A binder for this site on a CBS domain-containing protein from Nitrospirota faces a mixed chemical problem: it must cover a helical patch of aromatic and small nonpolar side chains while accommodating the charged residues around it.

Target sequence: MKVKSQEVGQIRLAKPRFVKEYESAFDIAAELLDSGHAAIPVVTREGRVIGMVNDRDLLRVLPGPRRLEEIKAKEIMSRVPVMIDEETSLAEASKIMEDLQLQRLPVVREGILIGTITRHDLLRARLDWGMGVWE

Starting minibinder, 67 residues: MTIEEILANPQYKTVLDLAKEHVKHEGDLTDAEILNHIRKGLLVYGYSINDFTDEERKAMVKYVLSQ

Structure prediction before any mutation:
């Protein structure tokens, strides 16, 4: 009988950081600088994740003729965002982060952004889970 | 600075006009939420919200809320 795995929905998630699809590359830059994150999800008004923009995407457009406030998030985002849901196991989330060299993943419920899970969250959950073993 | 002097700086104006656009899309934002958006925009130019007085910050929020 296998030990039941912890799922993303069983841990406290960080409040999500995002930009709306109508916001600009300027707003993305502001969020990345304020948060220290390498990437930020782009969402609809309703909170549906439709893309991701990373710091490299911004660096690519900076030399161009358009000002950052003129470029919409939707224009530069990746349209195939890497995300997980509440039923995803912590082991699977850890593997995705490891395989793709990501520090964090957006967590969704039926496509709606509800939080962010980080490597720190995974570490904390594994240490809490293992507390009974070390006793 | 007066609000007119603040708006004469193109970088401050860009930050404030983007905040105004944000309020138009989001609707009922608190003054604190508006100020937080301004603060984040100032970071792009390397400015700190703390370099403004309380009166200046209030004037910026008032401008953002104006039509």
């Amino acid at each position: 009988m296998k030990v039941k795995s912890q799922e993303v929905g069983q841990i406290r998630l960080a409040k999500p950081r995002f930009v709306k699809e109508y916001e600009s590359a300027f707003d993305i830059a502001a969020e990345l600088l304020d948060s220290g994150h390498a990437a930020i999800p782009v969402v609809t008004r309703e909170g549906r994740v439709i893309g991701m923009v990373n710091d490299r995407d911004l660096l690519r457009v900076l030399p161009g003729p358009r000002r950052l406030e003129e470029i919409k998030a939707k224009e530069i985002m990746s349209r195939v965002p890497v995300m997980i849901d509440e039923e995803t196991s912590l082991a699977e989330a850890s593997k995705i982060m490891e395989d793709l060299q990501l520090q964090r993943l957006p967590v969704v419920r039926e496509g709606i952004l509800i939080g962010t899970i980080t490597r720190h969250d995974l570490l904390r959950a594994r240490l809490d889970w293992g507390m009974g073993v070390w006793e | 600075m007066t609000i007119e002097e603040i708006l004469a700086n193109p970088q401050y104006k860009t930050v404030l006009d983007l905040a105004k656009e944000h309020v138009k899309h989001e609707g009922d934002l608190t003054d604190a939420e508006i100020l937080n958006h301004i603060r984040k925009g100032l970071l792009v130019y390397g400015y700190s919200i703390n370099d403004f007085t309380d009166e200046e910050r209030k004037a910026m929020v008032k401008y953002v809320l104006s039509q």

All structures and effects on binding were computed, not measured. In the starting model, binder helices 2 and 3 lay against the target, with binder V15, L18, V44 and Y45 gathered around target F26.

## Variant 1: H25Y/V44Y

The H25Y/V44Y change seemed to hurt predicted binding badly. Binder H25 had rested against target Y22, and V44 against target F26, A29 and A30. The variant could not be placed reliably. Tyrosine may have been too large for the valine's space, although neither substitution was tested alone.

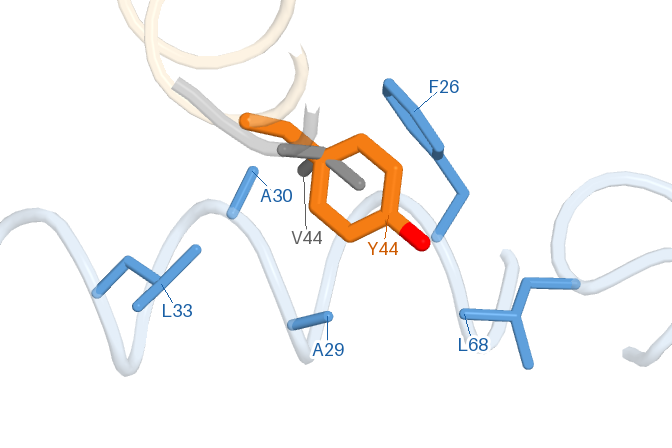
V44Y near target F26, A29 and A30, with the old side chain gray, the new one orange and target residues blue. Here and below, any dashes link polar atoms that lie close in one sampled model; some don't hold up in repeat predictions, and the text doesn't count them.

## Variant 2: L18Y/K40E

For L18Y/K40E, predicted binding was much lower. Binder L18 had touched target F26 and E69, while K40 had formed a salt bridge with target E31. No dependable complex emerged, plausibly because glutamate faced the acidic target E31 and D34.

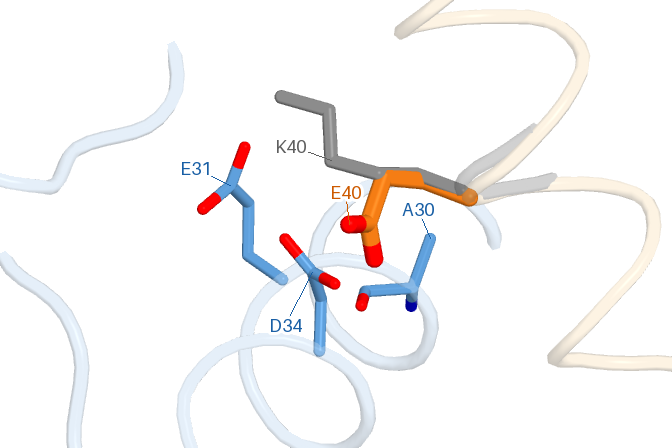
K40E laid onto the earlier design's pose, near target A30, E31 and D34.

## Variant 3: L18I/L43M

The expected effect of L18I/L43M on affinity was detrimental. Binder I18 kept the leucine's partners, M43 reached target L33 as well as D34, and binder H22 gained contacts with target E23 and D27. These added contacts did not explain the decline.

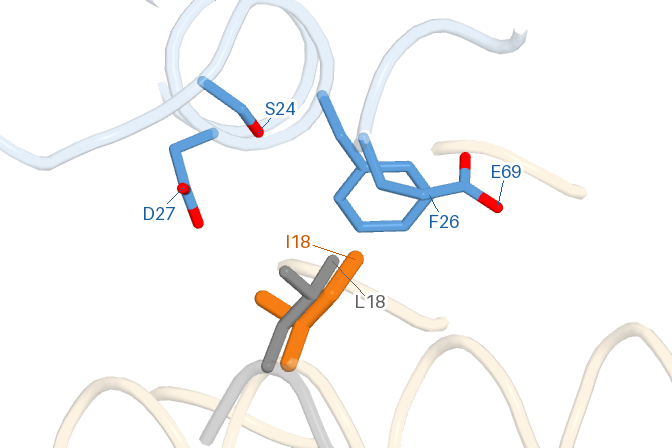
L18I near target F26 and E69.

## Variant 4: E26D/L43F

Variant E26D/L43F behaved in the model as a compromised binder. The shorter D26 retained the salt bridge to target K20 and hydrogen bond to target Y22, while F43 exchanged target D34 for L33. Binder H22 gained contacts with target E23 and D27, but V44 lost target A29, so the bulky ring may have disturbed neighboring packing.

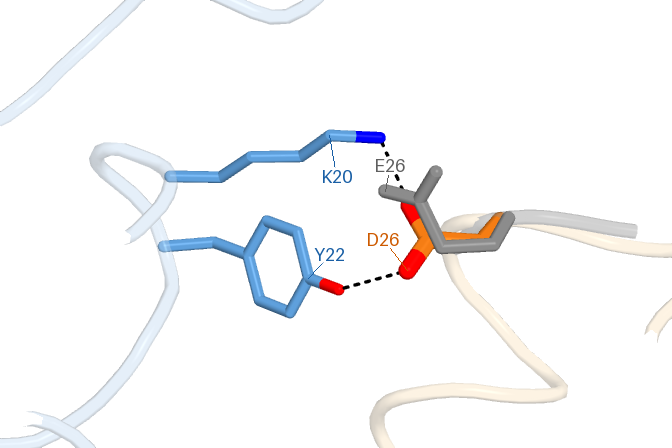
E26D beside target K20 and Y22.

## Variant 5: H25F/R39N

Put simply, H25F/R39N was predicted to make the binder stick far less tightly. Its placement became uncertain. Binder H25 had touched target Y22, and R39 had paired with target D34, a salt bridge that short, neutral asparagine cannot form.

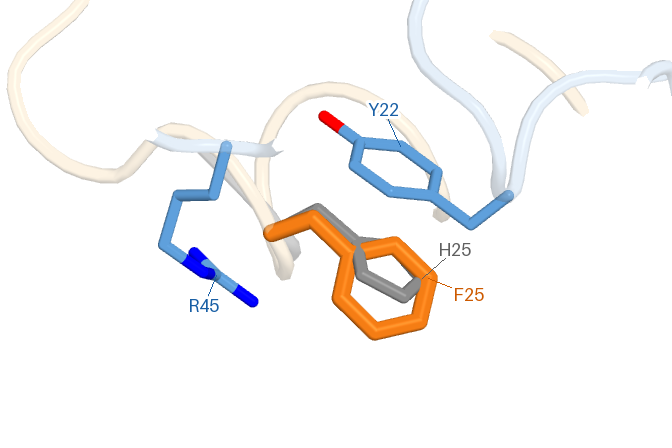
H25F near target Y22 and R45.

## Variant 6: T14N/R39F

Relative to the best design so far, T14N/R39F had much lower computed affinity. Binder T14 had contacted target E69, but the variant's contacts could not be assigned. Losing the charge opposite target D34 was again a possible cause.

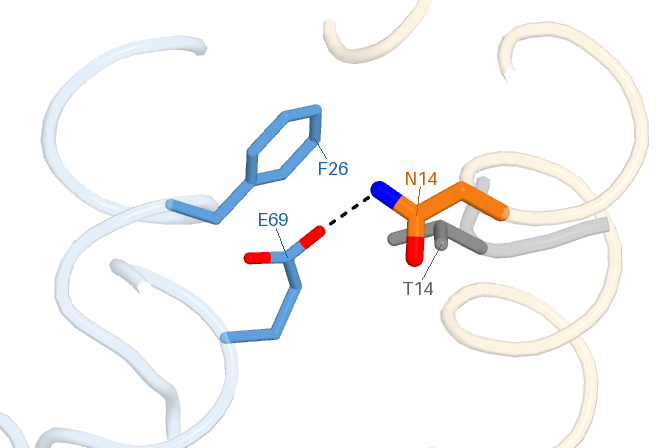
T14N near target F26 and E69.

## Variant 7: H25V/K40I

The H25V/K40I change appeared to hurt modelled binding severely. No reliable arrangement was found. Valine removed the ring beside target Y22, and isoleucine the charge paired with target E31; either loss could have mattered.

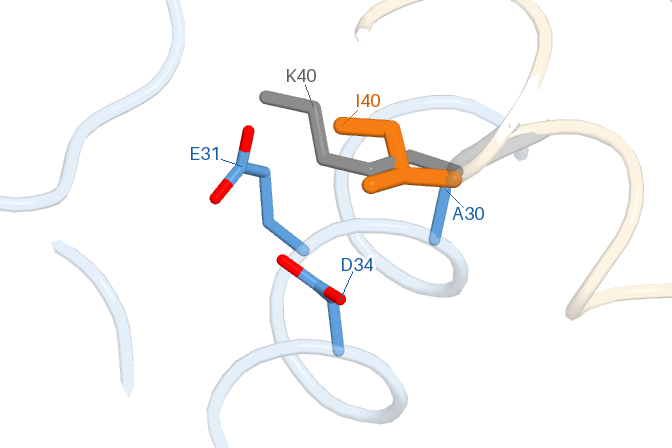
K40I near target A30, E31 and D34.

## Variant 8: H25L/R39N

For H25L/R39N, computed binding was far lower. Like phenylalanine, leucine opposite target Y22 gave no trustworthy complex when combined with R39N. The shared loss of the bridge to target D34 could explain both results, though histidine may also have been needed.

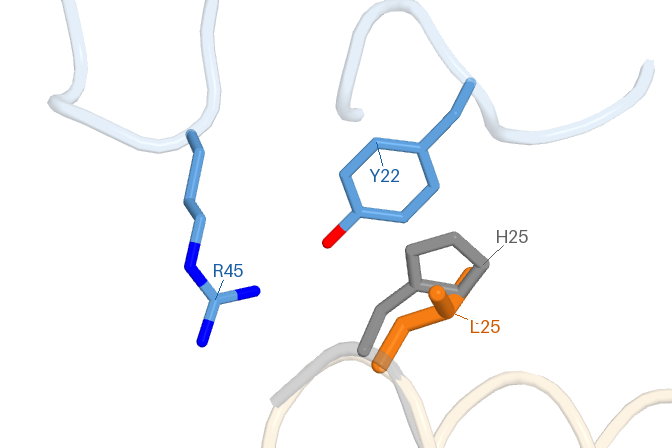
H25L near target Y22 and R45.

## Variant 9: V15I/H37R

The predicted effect of V15I/H37R on affinity was beneficial. Binder I15 stayed against target F26. Whereas H37 had only grazed target E23 and D27, R37 formed salt bridges with both, suggesting that a long cationic side chain suited this acidic pair. Both substitutions were carried forward.

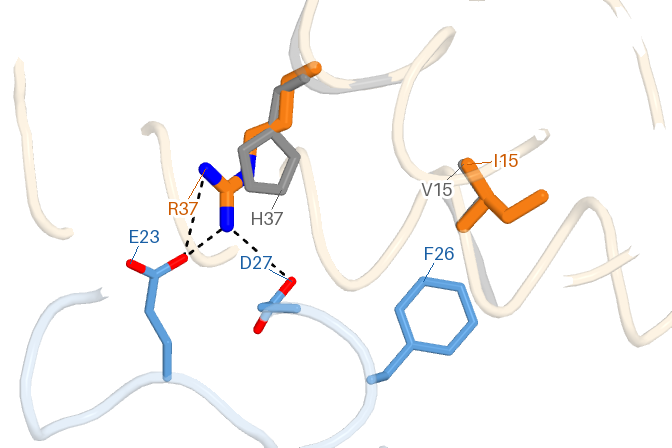
H37R and V15I with target E23, F26 and D27.

## Variant 10: L43A/Y45V

Variant L43A/Y45V was modelled as a severely compromised binder. In the best design so far, L43 lay against target L33 and D34, and Y45 against target F26. Shrinking both probably removed useful packing, and the binder had no well-defined position.

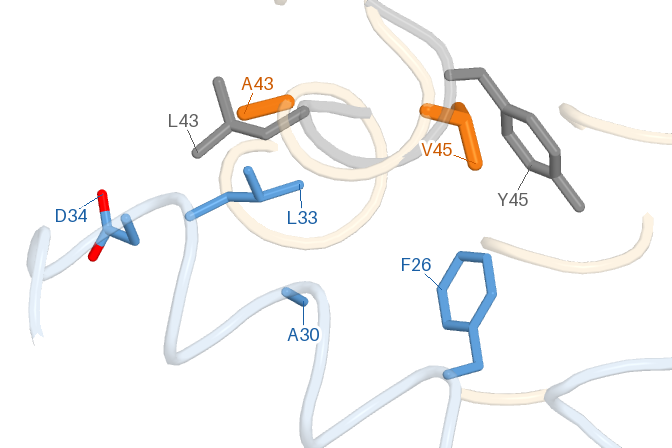
L43A and Y45V laid onto the earlier design's pose, near target F26, L33 and D34.

## Variant 11: G41Y/L43R

G41Y/L43R was expected to make the binder hold on much less tightly. Binder Y41 pressed against target F26 and A30, which glycine had scarcely reached, and hydrogen-bonded to target D27. R43 traded the leucine's packing for a salt bridge with target D34. However, the binder shifted, and its I15, H22 and K40 lost contacts with target F26, Y22 and E31, respectively. The added bulk may have pushed it out of register.

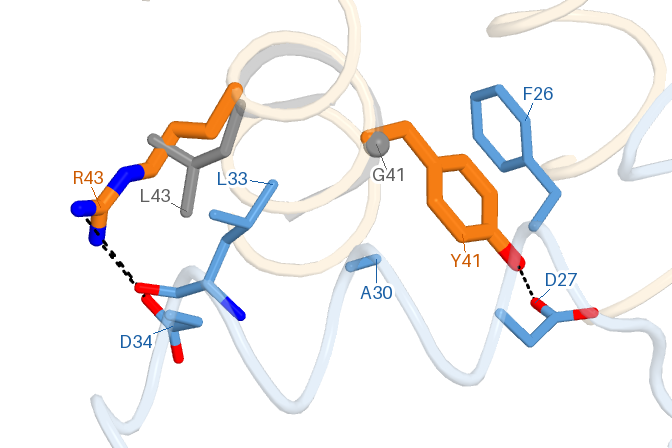
L43R and G41Y with target F26, D27, A30 and D34.

## Variant 12: V23A/A32E

Compared with the best design so far, V23A/A32E had higher predicted affinity. Neither binder position touched the target consistently before or after, so contacts offered no explanation. Both substitutions were retained.

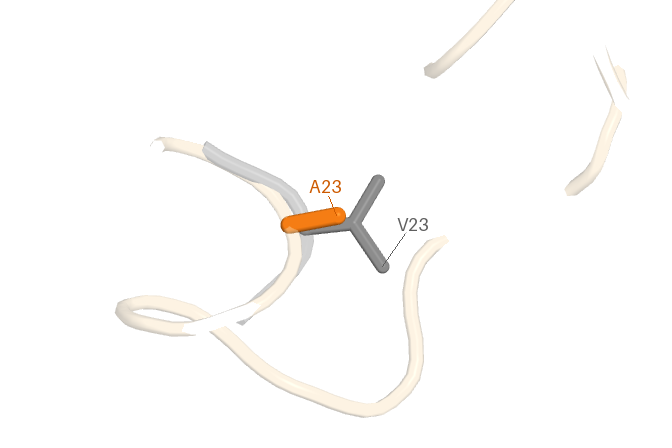
V23A, with no target residue close enough to be drawn.

## Variant 13: E21D/Y47K

The E21D/Y47K change seemed to help computed binding. Binder E21 had formed a salt bridge with target K72, whereas D21 merely brushed target Y22; binder loop position 47 made no persistent contact in either form. Binder L43 picked up packing against target L33, so the benefit may have been indirect. Both substitutions were kept.

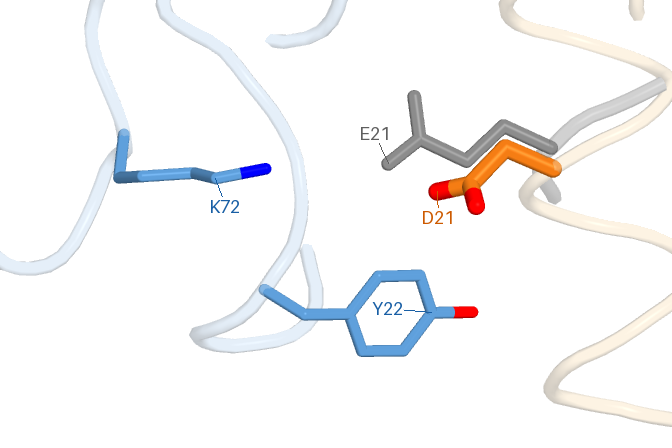
E21D near target Y22 and K72.

## Variant 14: T14K/H25Q

For T14K/H25Q, modelled binding was much lower. Binder K14 still touched target F26 and E69 and added a salt bridge to the latter. Q25 preserved the histidine's contact with target Y22 and backbone hydrogen bond to target R45. Elsewhere, binder L43 and V44 lost target L33 and A29, respectively, which may have outweighed the new charge pair.

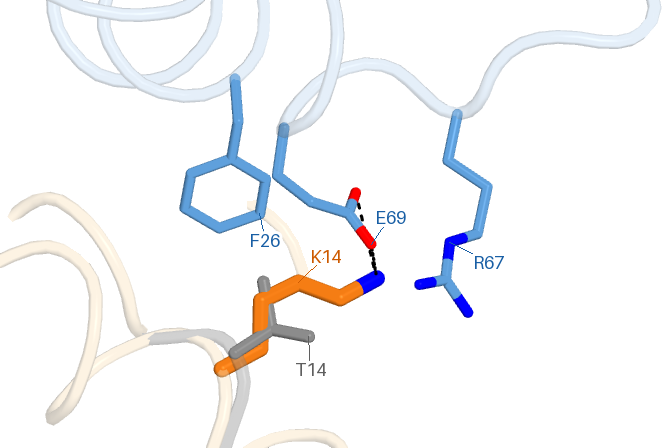
T14K near target F26, R67 and E69.

## Variant 15: A8K/H22Y

For A8K/H22Y, essentially no effect on affinity was expected. Binder position 8 remained without a steady partner. The new tyrosine replaced a hydrogen bond to target Y22 with packing against target Y22 and E23, possibly an even trade. Neither substitution was kept.

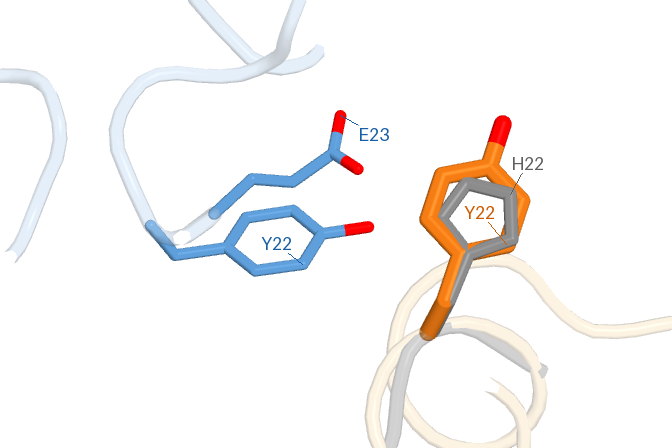
Binder H22Y beside target Y22 and E23.

## Variant 16: R37V/Y45G

Variant R37V/Y45G behaved as a greatly compromised binder in the prediction. It lacked both the charge that bridged target E23 and D27 and a ring that covered target F26, and could not be positioned with confidence. The two losses could not be weighed separately.

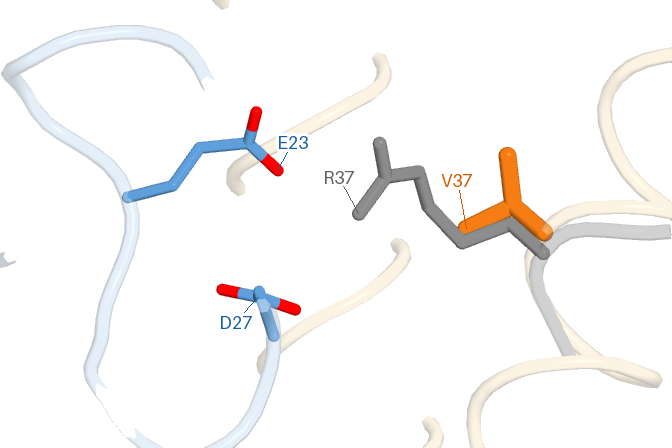
R37V laid onto the earlier design's pose, near target E23 and D27.

## Variant 17: I15V/R57K

Put simply, I15V/R57K was predicted to leave the binder sticking about as before. The restored V15 still touched target F26, and binder position 57 had no stable contact either way. This suggested that H37R had supplied most of the gain in variant 9. The pair was not adopted.

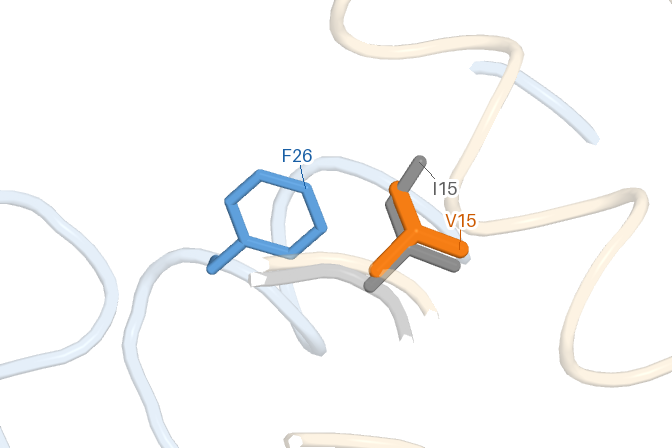
I15V beside target F26.

## Variant 18: K40D/L43D

Against the best design so far, K40D/L43D had far lower computed affinity. Binder K40 had bridged to target E31 despite the like charge of target R17 nearby, and L43 had covered target L33 and D34. No credible placement remained, probably because the aspartates sacrificed these interactions and repelled the target's acids.

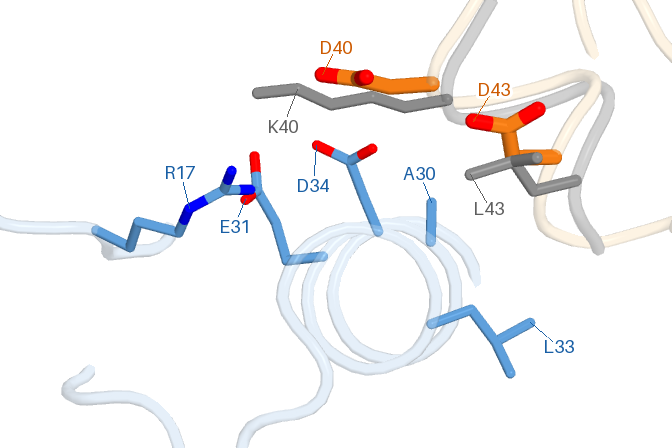
K40D and L43D laid onto the earlier design's pose, near target R17, E31, L33 and D34.

## The resulting design

The best design overall was variant 13, which carried V15I/E21D/V23A/A32E/H37R/Y47K. Its interface was modelled with confidence, and its predicted binding was far better than that of the starting design.

Final sequence: MTIEEILANPQYKTILDLAKDHAKHEGDLTDEEILNRIRKGLLVYGKSINDFTDEERKAMVKYVLSQ

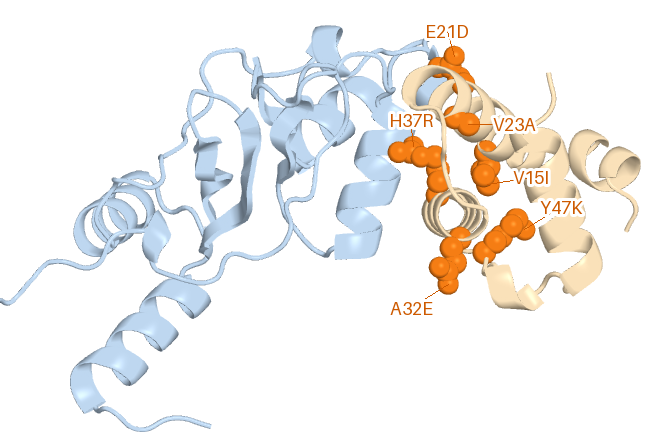
The whole final complex, with the target pale blue, the binder pale orange and side chains that differ from the start as orange spheres.

The predictions favored a closely fitted, largely nonpolar center. Binder T14, I15 or V15, L18, V44 and Y45 surrounded target F26, with V44 also covering target A29 and A30 and L43 reaching target L33. Around this center, they favored complementary charges: binder R37 opposite target E23 and D27, R39 opposite target D34, K40 opposite target E31, and E26 opposite target K20. Binder H22, H25 and E26 engaged target Y22, and tyrosine appeared tolerable at binder position 22.

The predictions disfavored variants with acids at binder positions 40 and 43, neutral replacements for R37, R39 or K40, tyrosine at 41 or 44, small residues at 45, or any tested replacement of T14, L18, H25 or L43. Because substitutions came in pairs, these individual preferences remained inferences. Added contacts did not ensure better predicted binding, particularly when existing packing was lost.